The surface this binder covers is a mostly helical face of a putative bacterial pterin-4-alpha-carbinolamine dehydratase. Nonpolar side chains run along it, bordered by acidic and basic ones, and a 63-residue minibinder lays two helices across them. All structures and outcomes here are computed, so each statement about binding is a prediction.

Target sequence: MQTQSARLSDEEIQVRLLGISDWQLERGELQSTFSLASFPQAIFFVDAIAHIAEVEQHHPDIGIAYDKVTLRIATHSAGGITEKDFKLARRVNQLWQVLSAL

Starting binder, initially the best design so far: DSKFEKAFEQMQELMEELIKEFKESGGGSEKEEKEFFRYMGVLGDHFKDFLKEEEKKKRKKKQ

Predicted structure:
Amino acid sequence: MQTQSARLSDEEIQVRLLGISDWQLERGELQSTFSLASFPQAIFFVDAIAHIAEVEQHHPDIGIAYDKVTLRIATHSAGGITEKDFKLARRVNQLWQVLSAL
Amino acid sequence: DSKFEKAFEQMQELMEELIKEFKESGGGSEKEEKEFFRYMGVLGDHFKDFLKEEEKKKRKKKQ
Repeated sequence: MQTQSARLSDEEIQVRLLGISDWQLERGELQSTFSLASFPQAIFFVDAIAHIAEVEQHHPDIGIAYDKVTLRIATHSAGGITEKDFKLARRVNQLWQVLSAL
Repeated sequence: DSKFEKAFEQMQELMEELIKEFKESGGGSEKEEKEFFRYMGVLGDHFKDFLKEEEKKKRKKKQ
């Protein structure tokens, strides 16, 4: 039986957002928009996120508009935001740091 | 160190962390483990191809 992360309180969410200032809470989801240097880079960013999401078994909503990628993350089974959401957001930021240095 | 070598090392660290967390969570069924490593392999291959193309673009730009 898999252990699900507990739903975080509003205060817990705000504290954790300080560690990922490029993300915000919007309509109950962690949200951020990333601008890539080109359309192929944006597509790779999405492809890599998709594979990370599969291995972590936790999936974001992904929107792509040319060179911009918008991600929204929540734990619907918990009815809100959990530590899994913040973990995935931090993985996205790690990937972004790899790509943005190029 | 070149930017491409650094990016490769950073991606390896990210992938190693994913593997460590998968194992620490108890892994999964045989099927889940096979799929985990399949996705990890594809991620790695796609990143290598992406870096190769980025390096080619930089070299062509300088010629």

Each mutant is made from the best design so far and compared with it. Mutations always refer to the binder.

F36A+F50Y changes two phenylalanines in the second helix: Phe36 rests on target Val55, and Phe50 on target Gln41, Phe44, Leu99 and Leu102. Predicted affinity is essentially unchanged, and the starting design stays. Ala36 still reaches Val55, while Tyr50 keeps Phe44 and hydrogen-bonds to Gln41, perhaps offsetting its loss of both leucines.

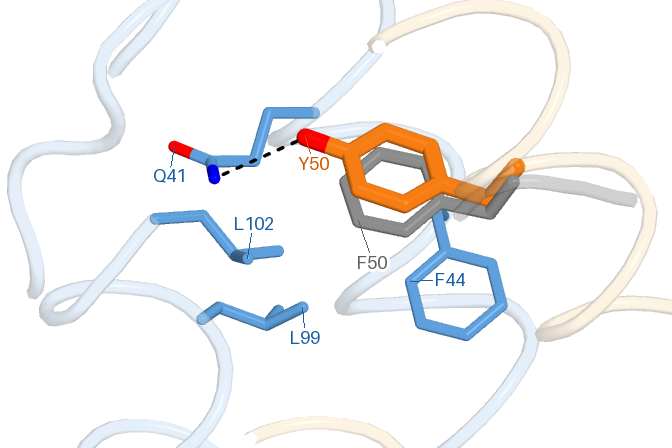
F50Y is shown with target Gln41, Phe44, Leu99 and Leu102, with the old side chain gray, the new one orange and target residues blue. Here and below, any dashes link polar atoms that lie close in one sampled model; the text goes by what most predictions agree on, which may be fewer bonds.

K3L+Y39K replaces Lys3, which grazes target Ala101 and Leu102, and Tyr39, which lies against target His51, Glu54 and Val55. This mutant is a poorer predicted binder. Leu3 remains peripheral, and Lys39 forms a salt bridge with Glu54 but leaves His51. The new ion pair may not repay that lost contact, though neither mutation is tested alone.

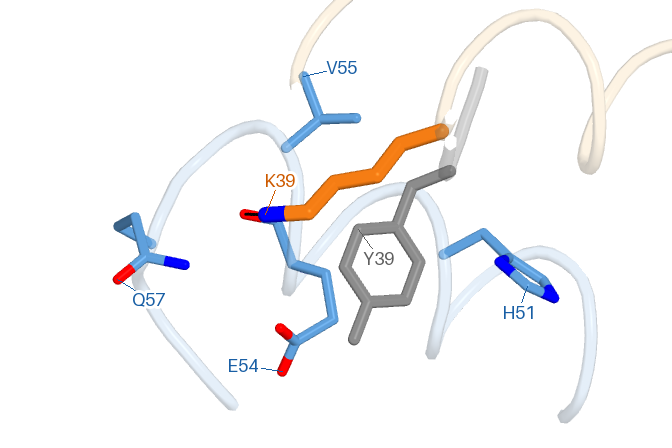
Y39K is shown with target His51, Glu54, Val55 and Gln57.

L18W+F50I alters Leu18, which sits against target Glu56 and Arg91 from the first helix, along with Phe50 in its largely nonpolar site. The pair is expected to reduce affinity sharply. Trp18 touches target Ile52 and Arg91, while Ile50 gains target Pro40 but loses Leu99 and Leu102. A bulky indole and a shortened side chain could each disturb the fit.

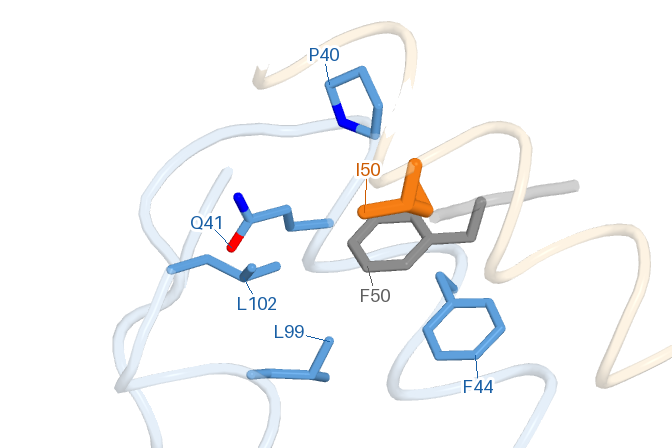
F50I is shown with target Pro40, Gln41, Phe44, Leu99 and Leu102.

E17D+F50I combines the same replacement of Phe50 with a shortening of Glu17, which salt-bridges target Arg91 and hydrogen-bonds to target Gln94. The result is far inferior by the score. Asp17 hardly reaches either partner, and Ile50 again misses both leucines. Two large losses sharing F50I cast suspicion on it without isolating it.

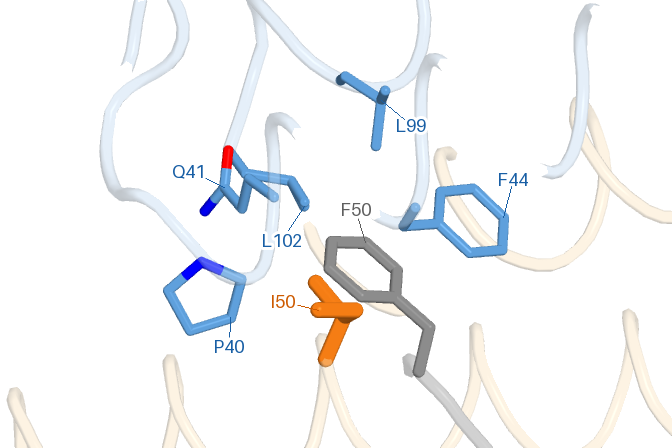
F50I appears beside target Pro40, Gln41, Phe44, Leu99 and Leu102.

A7V+L18Q enlarges Ala7, which touches target Leu102, and puts an amide in place of Leu18, beside target Glu56 and Arg91. A weaker binder is expected. Val7 adds target Ala101 and Gln18 hydrogen-bonds to Glu56, but binder Tyr39 loses target Val55. Crowding at position 7, or the cost of partly burying a polar group at 18, may outweigh the gains.

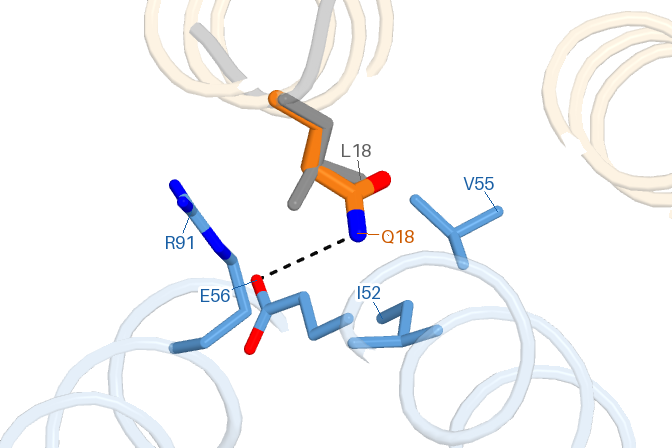
L18Q is shown with target Ile52, Val55, Glu56 and Arg91.

H46L removes a second-helix histidine that hydrogen-bonds to target Asp47. The change is computed to be unfavorable. Leu46 lies against target Phe44 and Asp47 but cannot donate a side-chain hydrogen bond, which probably leaves the carboxylate less well satisfied.

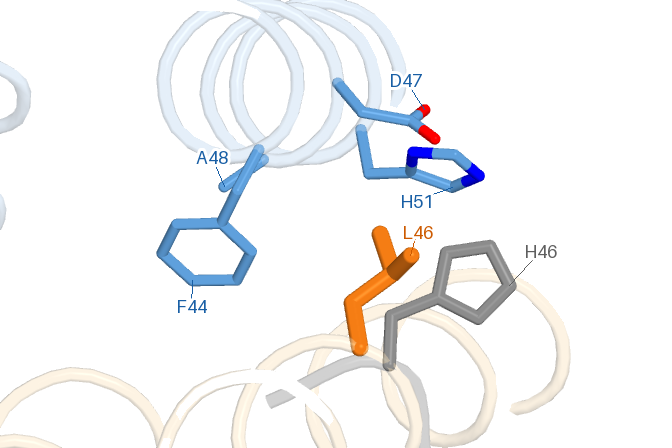
H46L is shown with target Phe44, Asp47, Ala48 and His51.

E17Q+F47L neutralizes Glu17, the partner of target Arg91 and Gln94, and trims Phe47, which spans target Phe44 and Val98. It is expected to be a much weaker binder. Gln17 only leans on Arg91, and Leu47 keeps Phe44 but loses Val98. Either the missing charge or the missing ring could contribute.

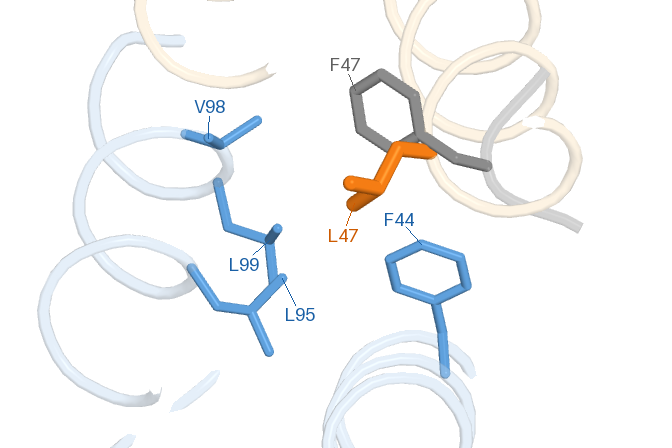
F47L is shown with target Phe44, Leu95, Val98 and Leu99.

Q10K+E21R puts positive charges in place of Gln10, on target Val98, and Glu21, which salt-bridges target Lys87 and Arg91 while lying near target Glu56. This is computed to be highly unfavorable. The model finds no reliable binding arrangement, so new contacts cannot be assigned. Repulsion of Arg21 by the two basic residues is plausible, although Lys10 may share the blame.

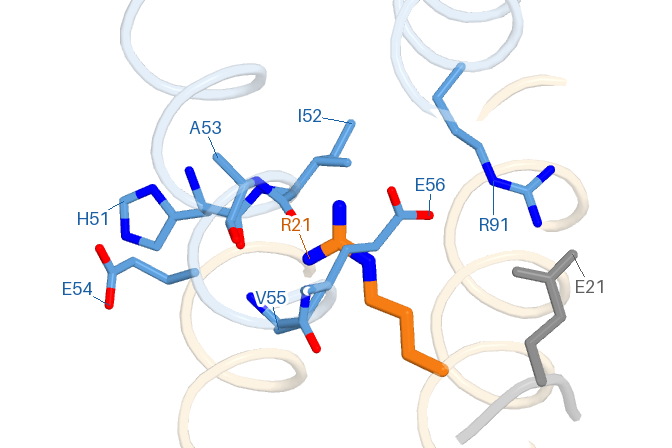
E21R, laid onto the starting design's pose, is shown with target His51, Ile52, Val55, Glu56 and Arg91.

L43V shortens Leu43, which reaches from the second helix to target Ala48. Predicted affinity falls steeply. Val43 touches target His51 instead, and binder Met11 loses target Leu95. Because alanine is so small, its partner likely needs a long reach, and valine is also less suited to a helix.

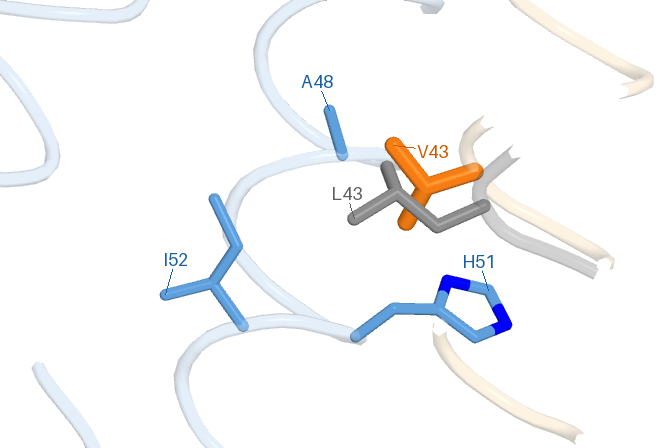
L43V is shown with target Ala48, His51 and Ile52.

A7L+M11F adds bulk at Ala7, on target Leu102, and Met11, on target Leu95. The mutant is a far poorer predicted binder. Leu7 gains target Val98 and Phe11 keeps Leu95, but elsewhere binder Leu51 loses Leu102 and binder Tyr39 loses target Val55. The larger side chains may push the helices out of position.

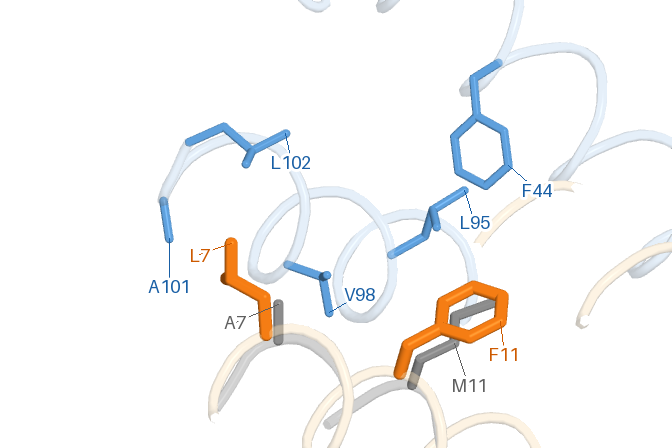
A7L+M11F is shown with target Phe44, Leu95, Val98, Ala101 and Leu102.

F4Q+F47I replaces the rings of Phe4, on target Leu102, and Phe47, on target Phe44 and Val98. Together they are expected to reduce affinity greatly. No dependable model of the complex emerges, so contacts offer no explanation, but losing two large nonpolar groups could weaken both the interface and the binder's own fold.

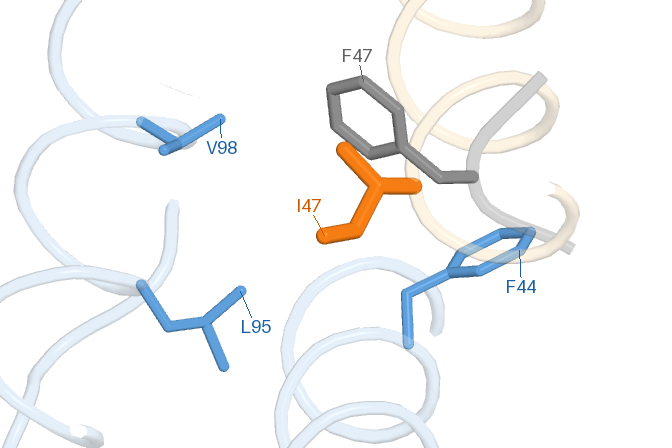
F47I is shown with target Phe44, Leu95 and Val98.

E17D+E21D shortens Glu17, which meets target Arg91 and Gln94, and Glu21, which meets target Lys87 and Arg91. The pair is expected to enhance affinity, and it becomes the best design so far. Asp17 keeps the hydrogen bond to Gln94 but gives up its salt bridge. Asp21 keeps both its salt bridges, also packs against Lys87, and remains near target Glu56. Shorter acids may lose less freedom on binding, though their shares cannot be separated. The gain also suggests that F50I drove the earlier loss with E17D+F50I.

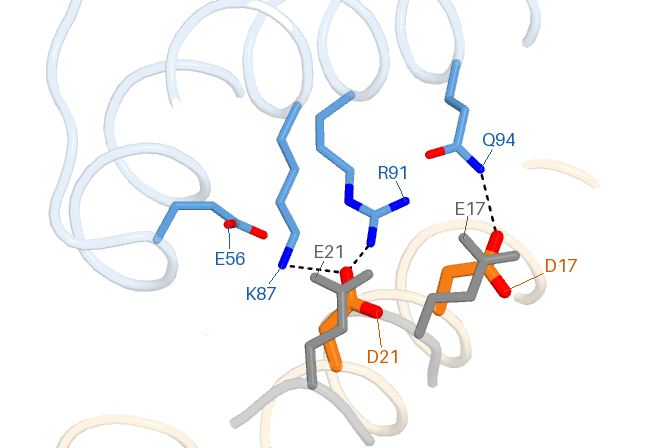
E17D+E21D is shown with target Glu56, Lys87, Arg91 and Gln94.

L18Q+F50M is built on this aspartate-bearing design, where Leu18 touches target Ile52, Val55, Glu56 and Arg91, and Phe50 retains its original partners. It is much inferior by the score. Gln18 hydrogen-bonds to Glu56 but leaves Arg91, and Met50 holds only target Phe44 and Leu99. Every mutant without a ring at 50 has fared poorly, hinting that the site prefers a broad, flat side chain.

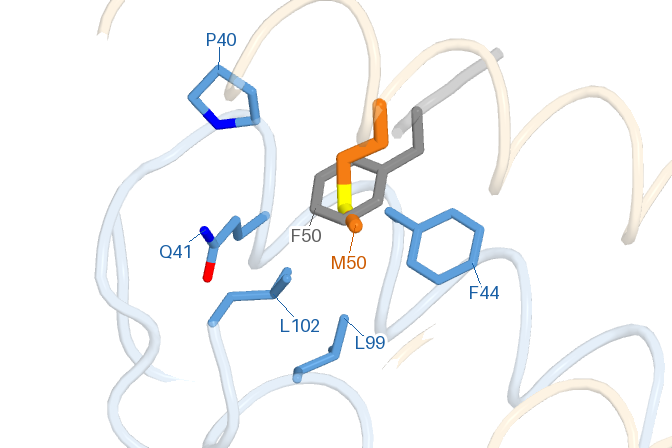
F50M is shown with target Pro40, Gln41, Phe44, Leu99 and Leu102.

M11L swaps Met11, now resting on target Val98, for a branched residue of similar size. A much weaker binder is expected. Leu11 still touches Val98, while binder Lys6 loses target Ala101 and binder Tyr39 loses a hydrogen bond to target Glu54. These shifts hardly explain so large a drop, though the site may prefer an unbranched, flexible chain.

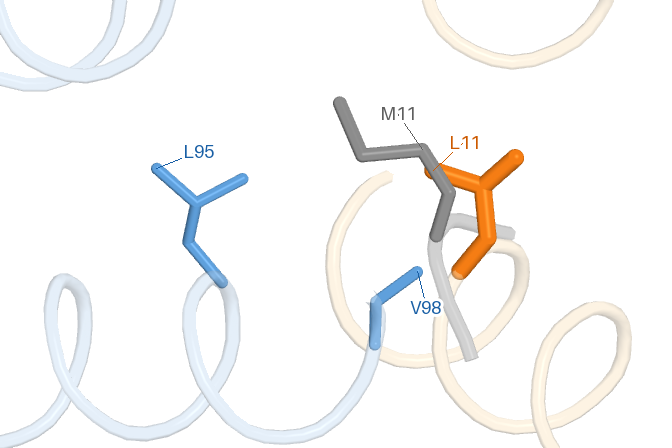
M11L is shown with target Leu95 and Val98.

K57L changes Lys57, which only brushes target Ser38 and Pro40 from late in the second helix. It is computed to be about neutral and is not kept. Leu57 makes no lasting contact with the target, as fits a position at the fringe.

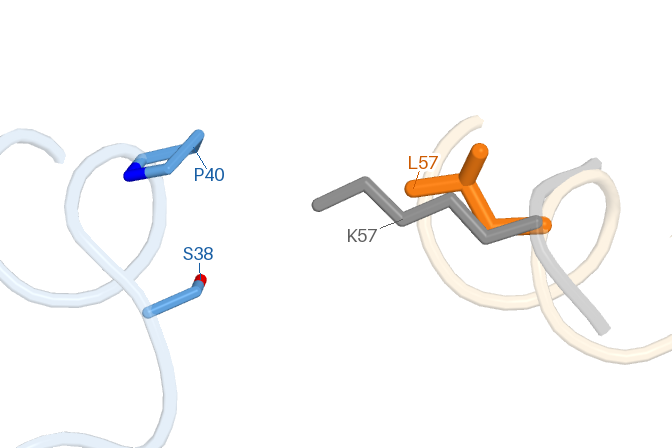
K57L is shown with target Ser38 and Pro40.

F36L takes the ring from Phe36, on target Val55. The mutant is about level by the score, so the best design so far stands. Leu36 keeps Val55, as alanine did earlier, suggesting that this contact needs no ring.

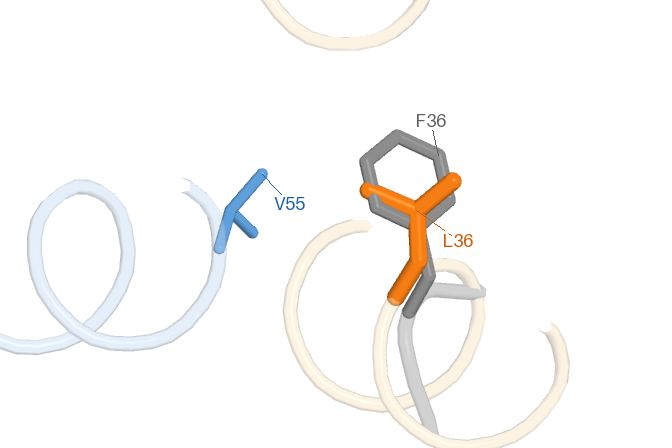
F36L is shown with target Val55.

M11A+F47M cuts back Met11, on target Val98, and replaces Phe47, on target Phe44 and Val98. The combination is expected to reduce affinity. Ala11 still touches Val98, while Met47 trades Phe44 for target Leu95. Lost aromatic packing may contribute. The drop is milder than with M11L, so shape may matter more than bulk at 11, though the second mutation clouds the comparison.

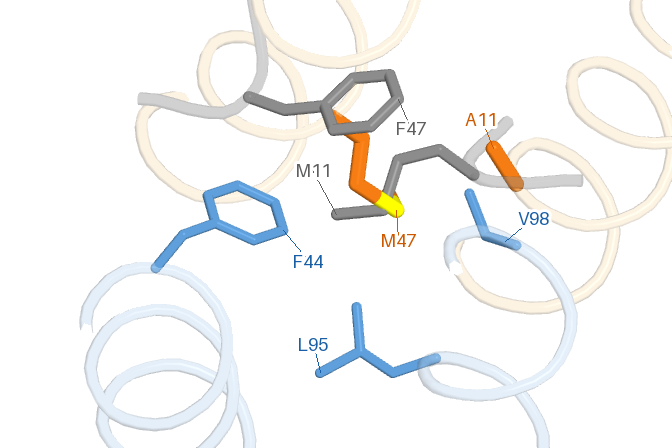
M11A+F47M is shown with target Phe44, Leu95 and Val98.

D17T removes the charge of Asp17, which hydrogen-bonds to target Gln94. Predicted affinity holds about steady, and the mutation is not carried forward. Thr17 gives up that bond and lies against target Arg91, so an acid here seems dispensable in this design.

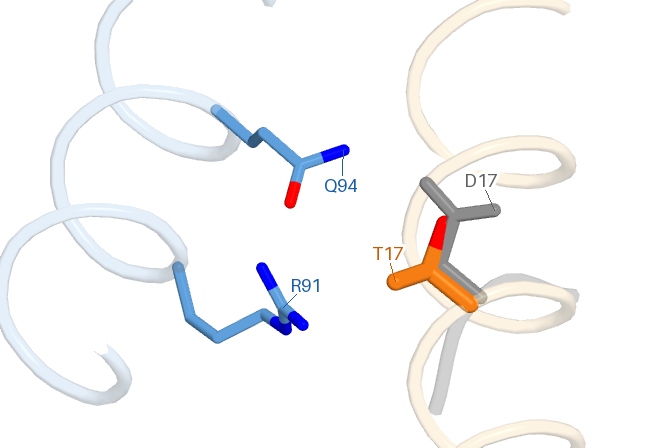
D17T is shown with target Arg91 and Gln94.

Y39E puts an acid in place of Tyr39, which hydrogen-bonds to target Glu54 and rests on it and on target Val55. This mutant is a better predicted binder and becomes the best design so far. Glu39 keeps that packing and hydrogen-bonds to target His51, while binder Leu14 gains target Arg91. The histidine bond, which Lys39 lacked, probably helps outweigh the nearby like charge of Glu54.

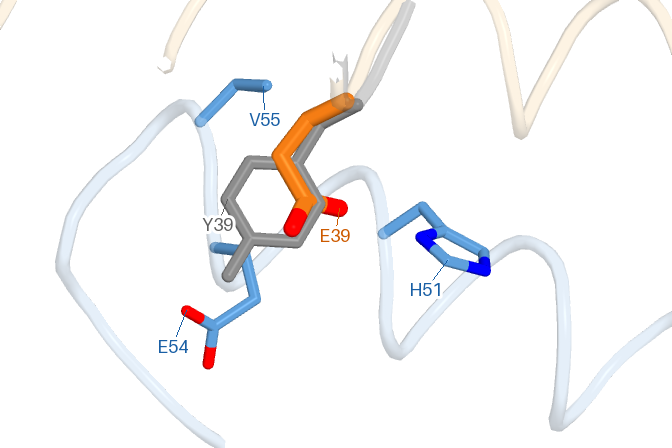
Y39E is shown with target His51, Glu54 and Val55.

The best design overall carries E17D+E21D+Y39E and is expected to be a stronger binder than the starting design, with a confidently modelled interface.

Final binder sequence: DSKFEKAFEQMQELMEDLIKDFKESGGGSEKEEKEFFREMGVLGDHFKDFLKEEEKKKRKKKQ

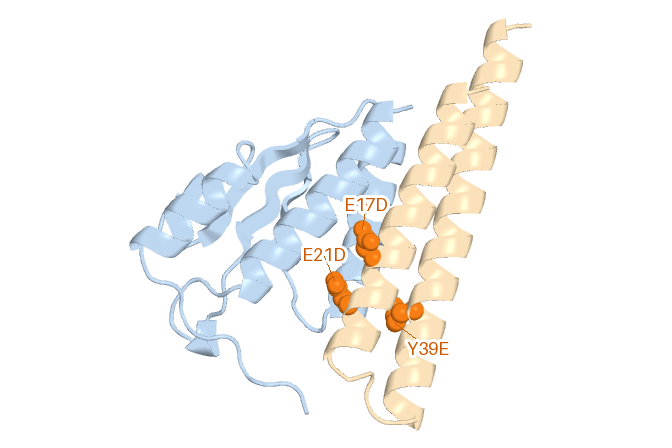
The whole final complex is shown with the target pale blue, the binder pale orange and the side chains that differ from the start as orange spheres.

For this target, the predictions favor a closely fitted nonpolar center. Binder position 43 prefers leucine's reach toward target Ala48, and position 11 prefers methionine near target Leu95 and Val98. Evidence from paired mutations supports aromatic rings at binder positions 47 and 50, against target Phe44 and the Val98, Leu99 and Leu102 patch, along with a small residue at 7 and leucine at 18.

Around that center, the predictions favor matched polar partners on the binder: histidine at 46 for target Asp47, glutamate at 39 for target His51, and aspartate at 21 beside target Lys87 and Arg91. Position 17 accepts aspartate or threonine, and positions 36 and 57 tolerate the substitutions tried. The changes to avoid are a shorter side chain at 43, leucine at 11 or 46 and, less certainly, loss of the central rings, added bulk at 7, or positive charge at 21 or 39.